The target is a Fur family iron response transcriptional regulator from Novispirillum itersonii: MPLPALPVGQPIAAFLRRHNIKPSRQRLAILKTLQETNGSHITPEAFHRNLTAAGHGLSVGTVYNTLNQLTEAGLLRRLVYQDRHWFSLDPARRLHVFNETSGHLEDIPLPGMADLPTVDSPPGYEVTDVDVFVRVRIRR

The starting binder is an antibody Fv: VH: QVQLVQSGAEVKKPGASVKVSCKASGYIFEEYYIHWVRQAPGQGLEWIGKIFPVPRETHFNQKFEDRATLTVDRSTSTVYMELSSLRSEDTAVYYCAKSSGGGLDYWGQGTTVTVSS VL: DIQMTQSPSSLSASVGDRVTITCRTSGNIGGELAWYQQKPGKAPKLLIYNADRLADAVPSRFSGSGSGTDYTLTISSLQPEDFATYYCQHADNYTSTFGGGTKVEIK

Structure prediction before any mutation:
């Protein structure tokens, strides 16, 4: 199963139109930068720095609005952890590693980790989502 | 440099409302929660609630849910805390504070609200 | 809702003493706990976050420890500027609660 929901081998403009997002130069730059991002989680501040480093002078507001549009379209997933919001580039991902040394969600391999546990709905309730957060730190 | 600057002291009568502002600068306003915390004279810290600016998301201490409102003006990077139906026990210093993700790393200077007849 | 019980409510100590303040929670908070210092007339200052991580520009004589429901702030050698009130705080994704505070006074 391909990990990212973002386009691979397709024109970004056609992809945006399929998801009812009007293409613009700014949105194309954001999508291209997302495709080039190492790791599956971003914050808007770090992502804005990456856009700037790639030569795109976009406002933070434009970045936020586009990331929210992509989330509403199901192409990104917002997570709340450690009193912060994160955007996941893989909306299907349910296992997350938080590096306490860096303060970031990172793609650190977990040896011996198999499948996520199955969660049955409690009587009278519906399970809407399951996320597992594993905290790690650099060993001293 | 991160800075949170709050509006000035307020004197209110019981039953009135107060609206305290908190202007943020020096960081990306849209990325972090702003928390509101109060401290009555001689008392400890009491958490009121928090707001995430965009999309707007609010959470409150149950004690304040019916009387407190948090709003944001994104264009001025300002958060507002409004407390209605004021009572004498609402007399306190009200602080806004920025979350770092693990704690409240920058605090406003505080706004004294006095409720007296 | 998580209840926070901070002890002691006050203590007296001398410069150079080792000071220990505890914070007990009503349920497991998984290390999502911060410590603050507050001096009279001033806003609180973050000392420790995530139970044991020292905040920027905080002297290394401050340390945090604990897990589950029991957390501790330690000042290894009390300095004159450390006389203040200390608060623990728990925050999850939705709510937050402060402990009742511990006033540290000069003996």
């Amino acid at each position: 199963m391909p990990l990212p929901a973002l386009p691979v081998g397709q024109p970004i403009a056609a992809f945006l139109r399929r998801h009812n997002i009007k293409p613009s130069r700014q949105r194309l730059a954001i999508l291209k930068t997302l495709q080039e991002t190492n790791g599956s989680h971003i914050t808007p501040e770090a992502f804005h720095r990456n856009l700037t480093a790639a030569g795109h002078g976009l406002s933070v507001g434009t970045v936020y609005n586009t990331l929210n549009q992509l989330t509403e379209a199901g192409l990104l997933r917002r997570l709340v952890y450690q009193d912060r919001h994160w955007f996941s580039l893989d909306p299907a991902r349910r296992l997350h590693v938080f590096n306490e040394t860096s303060g970031h969600l990172e793609d650190i391999p977990l040896p011996g980790m198999a499948d996520l546990p199955t969660v049955d709905s409690p009587p009278g309730y519906e399970v809407t989502d399951v996320d597992v957060f594993v905290r790690v730190r650099i060993r001293r | 440099q991160v800075q949170l600057v709050q509006s000035g002291a307020e004197v209110k009568k019981p039953g009135a409302s107060v609206k305290v502002s908190c202007k943020a600068s020096g960081y990306i306003f849209e990325e972090y929660y702003i928390h509101w915390v109060r401290q009555a004279p001689g008392q400890g810290l009491e958490w009121i609630g928090k707001i995430f600016p965009v999309p707007r998301e609010t959470h409150f201490n149950q004690k304040f849910e019916d009387r407190a409102t948090l709003t944001v003006d994104r264009s001025t990077s300002t958060v507002y805390m409004e407390l209605s139906s004021l009572r004498s026990e609402d007399t306190a210093v009200y602080y806004c504070a920025k979350s770092s993700g693990g704690g409240l790393d920058y605090w406003g200077q505080g706004t004294t609200v006095t409720v007296s007849s | 809702d998580i209840q926070m019980t901070q002890s002691p409510s006050s203590l007296s100590a001398s410069v150079g003493d080792r000071v220990t303040i505890t914070c007990r929670t009503s349920g497991n908070i998984g290390g999502e706990l911060a410590w603050y210092q507050q001096k009279p007339g001033k806003a609180p200052k973050l000392l420790i976050y995530n139970a044991d991580r020292l905040a920027d520009a905080v002297p290394s004589r401050f340390s945090g420890s604990g897990s589950g429901t029991d957390y501790t702030l330690t000042i290894s050698s009390l300095q004159p500027e450390d006389f203040a009130t200390y608060y623990c705080q728990h925050a999850d994704n939705y709510t937050s609660t402060f402990g009742g505070g511990t006033k540290v006074e000069i003996k």

Binder residues are marked HC (heavy chain) or LC (light chain), and unmarked residues belong to the target. Numbering is sequential along each chain. The site centres on the Asp83 loop and the strand carrying Arg84 and His85, with HC His35, HC Lys50 and HC Ser99 converging on Asp83. On one side, the first HC loop meets helical residues Pro44, Glu45, Val60 and Tyr64. On the other, the LC reaches Arg135 and Arg137. None of these binders has been made or assayed, so structures and outcomes alike are predictions.

Each step modifies the best design so far, which I call the template. In step 1, the binder bearing HC E30D and LC R53K is predicted to stick far worse than the starting template. HC Glu30 rests against Tyr64 and hydrogen-bonds to it through the backbone, while LC Arg53 only grazes Glu100 and Thr101. Both changes preserve charge, yet the variant has no reliable pose, and the contacts don't explain the loss.

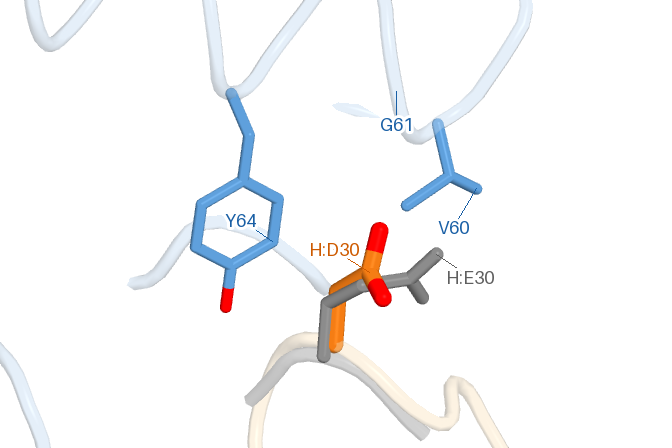
HC E30D is shown near Val60, Gly61 and Tyr64, with the old side chain gray, the new one orange and target residues blue. Only one of the repeated predictions is pictured each time, with dashes for its possible hydrogen bonds; the text goes by what most predictions agree on, which may be fewer bonds.

Step 2 pairs HC E30Y with HC G101R, and binding-wise the variant is predicted to be severely impaired. HC Gly101 sits close to Gln82, Asp83 and Arg84, so an arginine there might be repelled by Arg84. Without a dependable pose, that is only a guess. Neither change is kept.

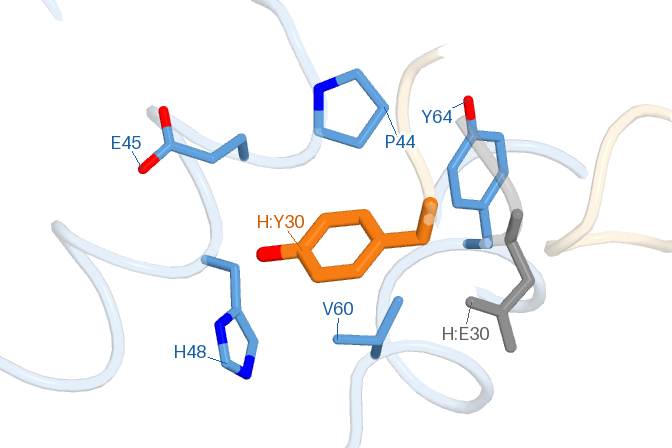
HC E30Y is shown with Pro44, Glu45, His48, Val60 and Tyr64.

Given HC S100D and HC G101I in step 3, predicted binding rises. HC Ser100 only brushes Arg84, whereas the aspartate forms a salt bridge with it. HC Ile101 lies against Gln82, Arg84 and Phe98, supplying nonpolar surface that glycine lacks. Nearby, HC Ser99 settles against Asp83 and the HC Gly102 backbone bonds to Gln82, although hydrogen bonds to Thr43, Glu45 and Asn65 are lost elsewhere. Charge pairing and better filling may both contribute, and the pair enters the template.

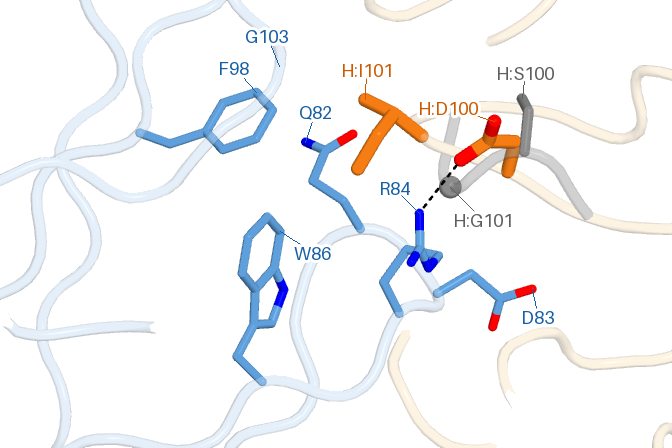
HC S100D and HC G101I are shown among Gln82, Asp83, Arg84, Trp86 and Phe98.

In step 4, the binder with HC Y32D, HC Y33R and HC I101T is expected to hold the target much less well than the template. The changes remove the HC Tyr32 ring from Arg84 and the HC Tyr33 ring from Asp83 and His85, and put a smaller, more polar residue beside Phe98. The variant cannot be placed with confidence. Lost packing is a plausible cause, and the template stands.

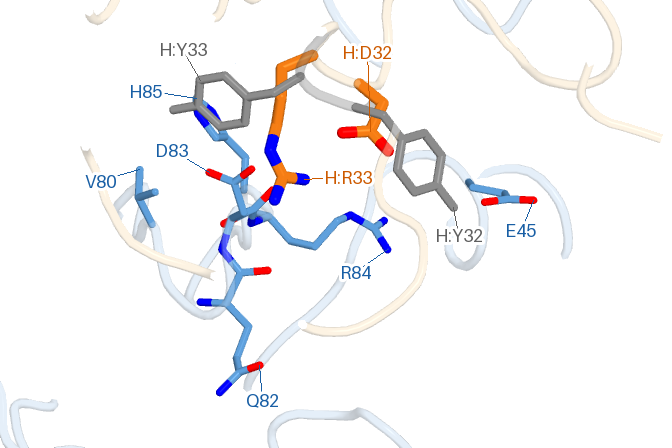
HC Y32D and HC Y33R are laid onto the template's pose beside Glu45, Asp83, Arg84 and His85.

Step 5 combines HC E30D, LC G31R and LC R53Y, and modelled binding is improved. LC Arg53 sits near the like charge of Arg137, while the tyrosine replacing it lies against Glu100 and hydrogen-bonds to it. LC Arg31 adds a salt bridge to Glu100 that glycine cannot offer, though it too comes near Arg137. HC Asp30 rests on Tyr64, which the template's glutamate only skims, and LC Asp52 gains a salt bridge to Arg140.

All three changes are carried forward. HC E30D also appears in step 1, a reminder that a losing combination doesn't condemn each of its members.

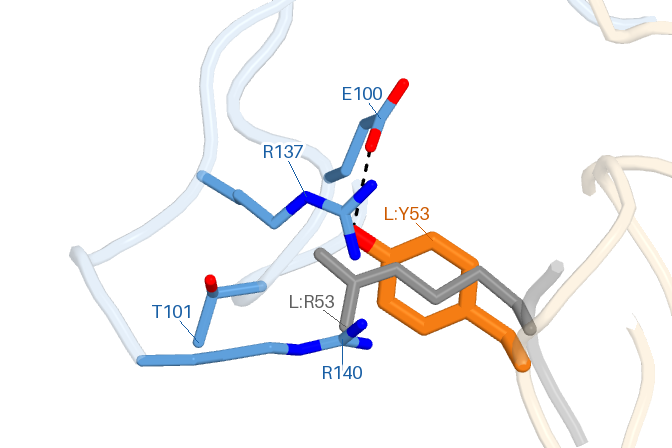
LC R53Y is shown with Glu100, Thr101, Arg137 and Arg140.

With HC Y33F and HC D100S in step 6, computed binding drops sharply. The phenylalanine still touches Asp83 but loses the tyrosine's hydrogen bond and packing with His85. The serine gives up the Arg84 salt bridge. A new bond from HC Ser99 to the Asp83 backbone apparently cannot compensate, and both changes are discarded.

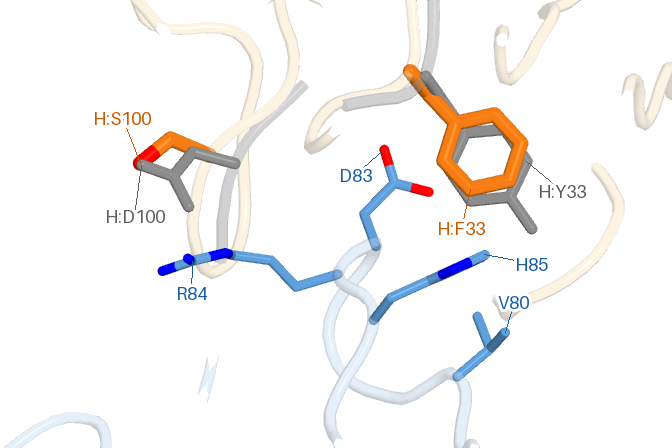
HC Y33F and HC D100S are shown with Val80, Asp83, Arg84 and His85.

The step 7 binder, bearing HC D30T, HC F52G and LC R31Y, is predicted to stick far more weakly than the template. There, HC Asp30 contacts Tyr64, HC Phe52 leans on His85 and LC Arg31 pairs with Glu100. Removing the ring at His85 and the charge at Glu100 could each be costly, but there is no trustworthy pose to check. The template stays.

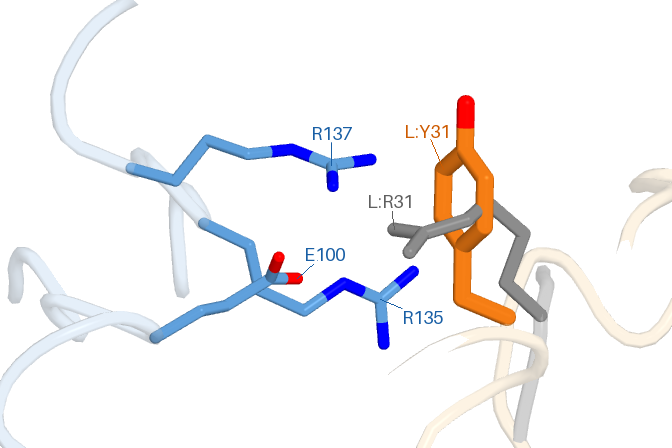
LC R31Y is overlaid on the template's pose near Glu100, Arg135 and Arg137.

Step 8 brings HC P55G and HC I101F, and the variant's predicted binding is badly impaired. HC Pro55 rests on Arg78, whereas glycine finds no lasting contact. The phenylalanine keeps Gln82 and Phe98 and reaches Gly103, but loses the isoleucine's contact with Arg84. The bond from LC Asn50 to Gln82 also goes. A looser loop, an oversized ring or both may be responsible, and neither change stays.

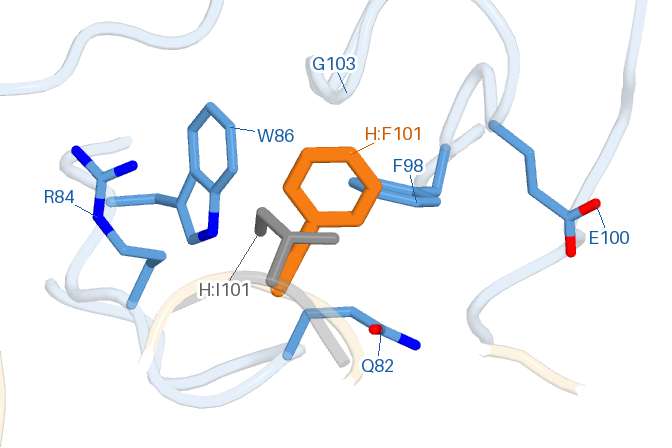
HC I101F is shown among Gln82, Arg84, Trp86, Phe98 and Gly103.

Given HC Y33N and LC N93Y in step 9, expected binding falls steeply. HC Asn33 hydrogen-bonds to Asp83 but lacks the tyrosine's hold on His85. LC Tyr93 lies against Val80 in place of the asparagine's bond to that residue's backbone. HC Glu57 also lets go of His85, and HC Pro55 of Arg78, suggesting a wider loosening along these strands. The template is unchanged.

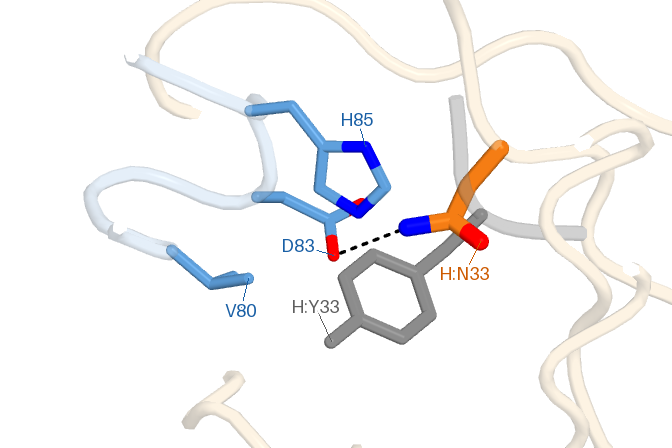
HC Y33N is shown beside Val80, Asp83 and His85.

In step 10, the binder carrying HC Y32I, HC P55G and HC G102A is modelled to stick much worse than the template. The isoleucine loses the tyrosine's bond to Glu45 and its packing on Arg84, the glycine leaves Arg78, and the alanine loses the backbone bond to Gln82. HC Glu57 switches from His85 to a salt bridge with Arg78, while HC Glu31 parts from Arg84. No single change can be blamed, and none is kept.

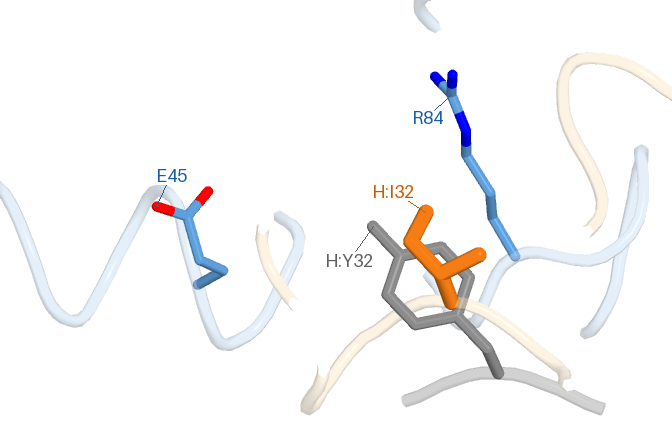
HC Y32I is shown with Glu45 and Arg84.

Step 11 tries HC K50Q with HC F52L, and binding-wise the variant is computed to be heavily impaired. Neutral glutamine cannot reproduce the salt bridge from HC Lys50 to Asp83, and leucine lacks the flat face that HC Phe52 offers His85. Either could matter, though the variant's pose is too uncertain to tell. The template keeps both original residues.

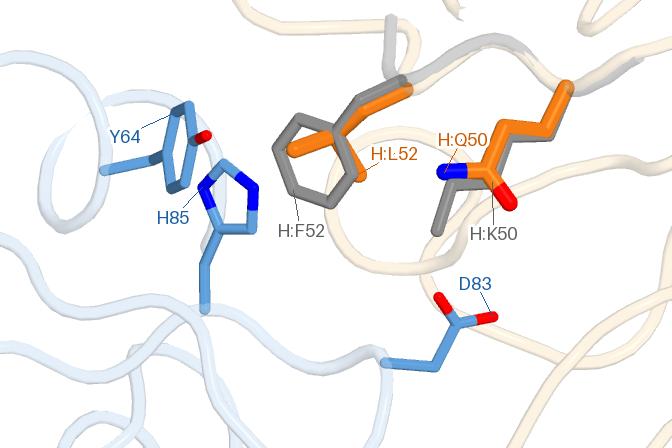
HC K50Q and HC F52L are placed on the template's pose with Tyr64, Asp83 and His85.

With HC E31L and LC E32N in step 12, predicted binding rises. HC Glu31 pairs with Arg84 and bonds to the Glu45 backbone, but it also brings its negative charge close to that of Glu45. Leucine gives up those polar interactions, keeps the packing on Pro44 and Glu45, and adds Tyr64. LC Asn32 replaces a salt bridge to Arg135 with a hydrogen bond, and LC Asn50 gains a bond to the same arginine.

Both changes join the template. My reading is that less repulsion and better packing can outweigh salt bridges, though the two changes are not tested apart.

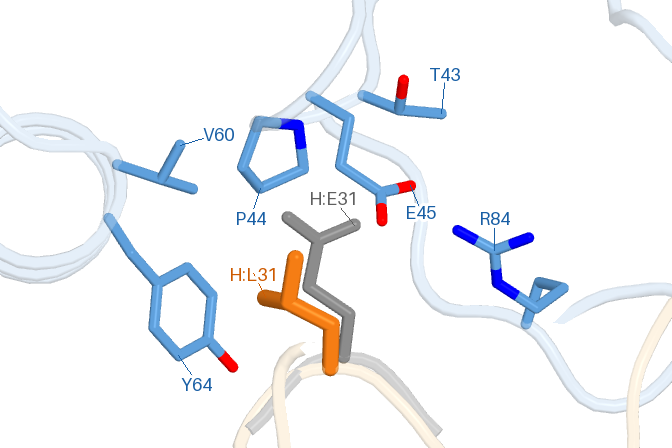
HC E31L is shown among Pro44, Glu45, Val60, Tyr64 and Arg84.

In step 13, the binder bearing HC Y33N and LC Y53W is predicted to hold on far less well than the template. HC Asn33 again bonds to Asp83, but the tyrosine's contacts with Val80 and His85 vanish, as does the bond from HC Glu57 to His85. LC Trp53 covers Glu100 and Thr101 without the tyrosine's hydrogen bond to Glu100. The echo of step 9 points toward His85 without proving it. Both changes are dropped.

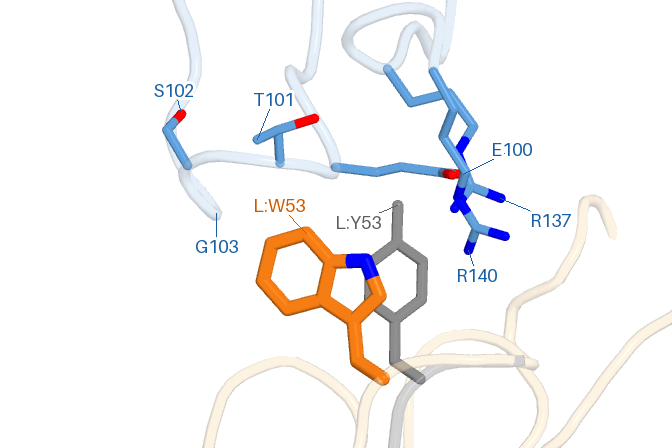
LC Y53W is shown near Glu100, Thr101, Arg137 and Arg140.

Step 14 combines HC D30P and LC N50Y, and modelled binding is strongly impaired. Proline loses the aspartate's contact with Tyr64. LC Tyr50 keeps the bond to Gln82 and spreads over Gln82, Phe98 and Glu100, but gives up Arg135. Meanwhile HC Ile101 and HC Gly102 lose Gln82, so the new ring may be crowding out its HC neighbours. The template stays as it is.

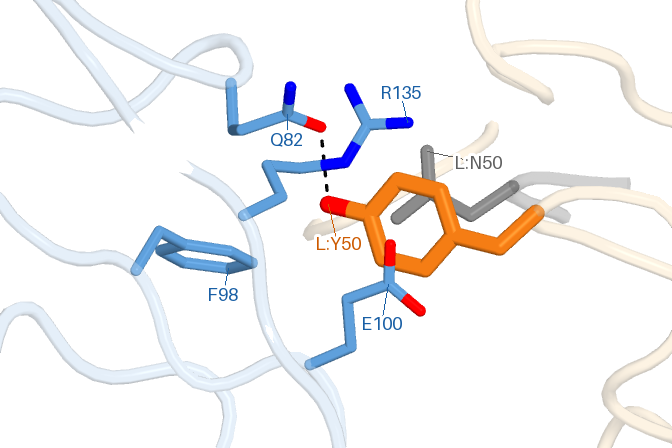
LC N50Y is shown with Gln82, Phe98, Glu100 and Arg135.

Given HC D30Y, HC E57I and HC D100L in step 15, predicted binding drops a long way. HC Tyr30 keeps Tyr64 and adds packing and a hydrogen bond at the Gly61 backbone. However, HC Ile57 cannot hydrogen-bond to His85 as the glutamate does, HC Leu100 forfeits the Arg84 salt bridge, and HC Tyr33 also comes off His85. Those central losses seem to outweigh the new contacts at the edge, and the changes are not kept.

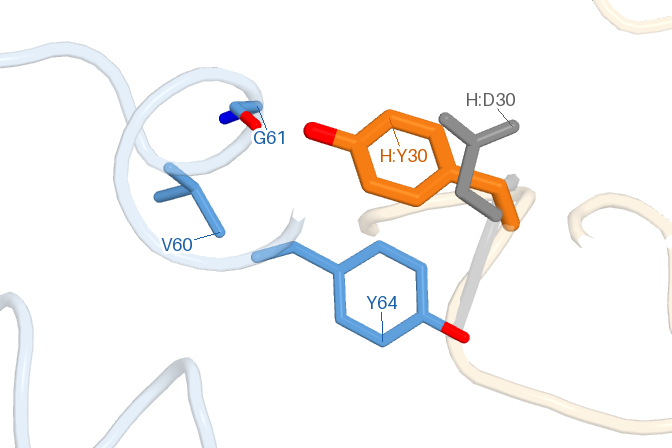
HC D30Y is shown beside Val60, Gly61 and Tyr64.

The best design overall is the template from step 12, which is predicted to bind far better than the start. It carries HC E30D, HC E31L, HC S100D, HC G101I, LC G31R, LC E32N and LC R53Y.

Its sequence is: VH: QVQLVQSGAEVKKPGASVKVSCKASGYIFDLYYIHWVRQAPGQGLEWIGKIFPVPRETHFNQKFEDRATLTVDRSTSTVYMELSSLRSEDTAVYYCAKSDIGGLDYWGQGTTVTVSS VL: DIQMTQSPSSLSASVGDRVTITCRTSGNIGRNLAWYQQKPGKAPKLLIYNADYLADAVPSRFSGSGSGTDYTLTISSLQPEDFATYYCQHADNYTSTFGGGTKVEIK

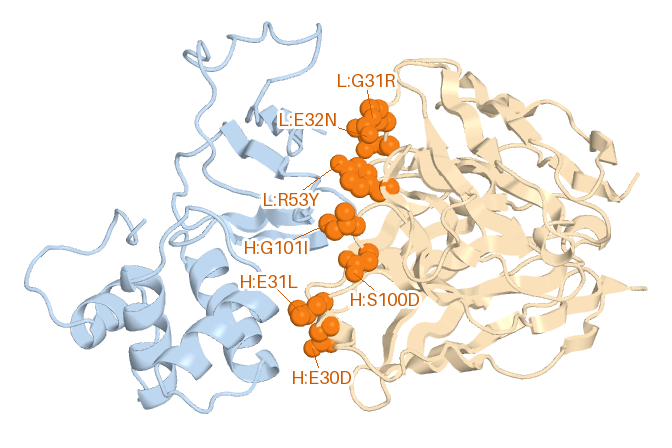
The whole final complex is shown with the target pale blue, the binder pale orange and the side chains that differ from the start as orange spheres.

For this target, the predictions favor a close chemical match to the stretch from Gln82 to His85. Asp83 takes a positive charge from HC Lys50 and hydrogen bonds from HC His35 and HC Ser99. Arg84 takes an acid at HC position 100, with packing from HC Tyr32 and the branched, nonpolar HC Ile101. His85 is held by the ring and hydroxyl of HC Tyr33, backed by HC Phe52 and HC Glu57.

On the helical side, the favored design puts a nonpolar leucine at HC position 31 and a short aspartate at HC position 30 against Tyr64. On the other side, LC Arg31 and LC Tyr53 give Glu100 a positive charge and a hydrogen-bond donor. Small amides at LC positions 32 and 50 meet Arg135, and LC Asp52 pairs with Arg137 and Arg140.

Since every step bundles changes, these preferences are inferences. With that caveat, the predictions argue against giving up His85 contacts, neutralizing HC Lys50 or HC Asp100, putting glycine at HC position 52 or 55, or crowding Gln82 with larger rings.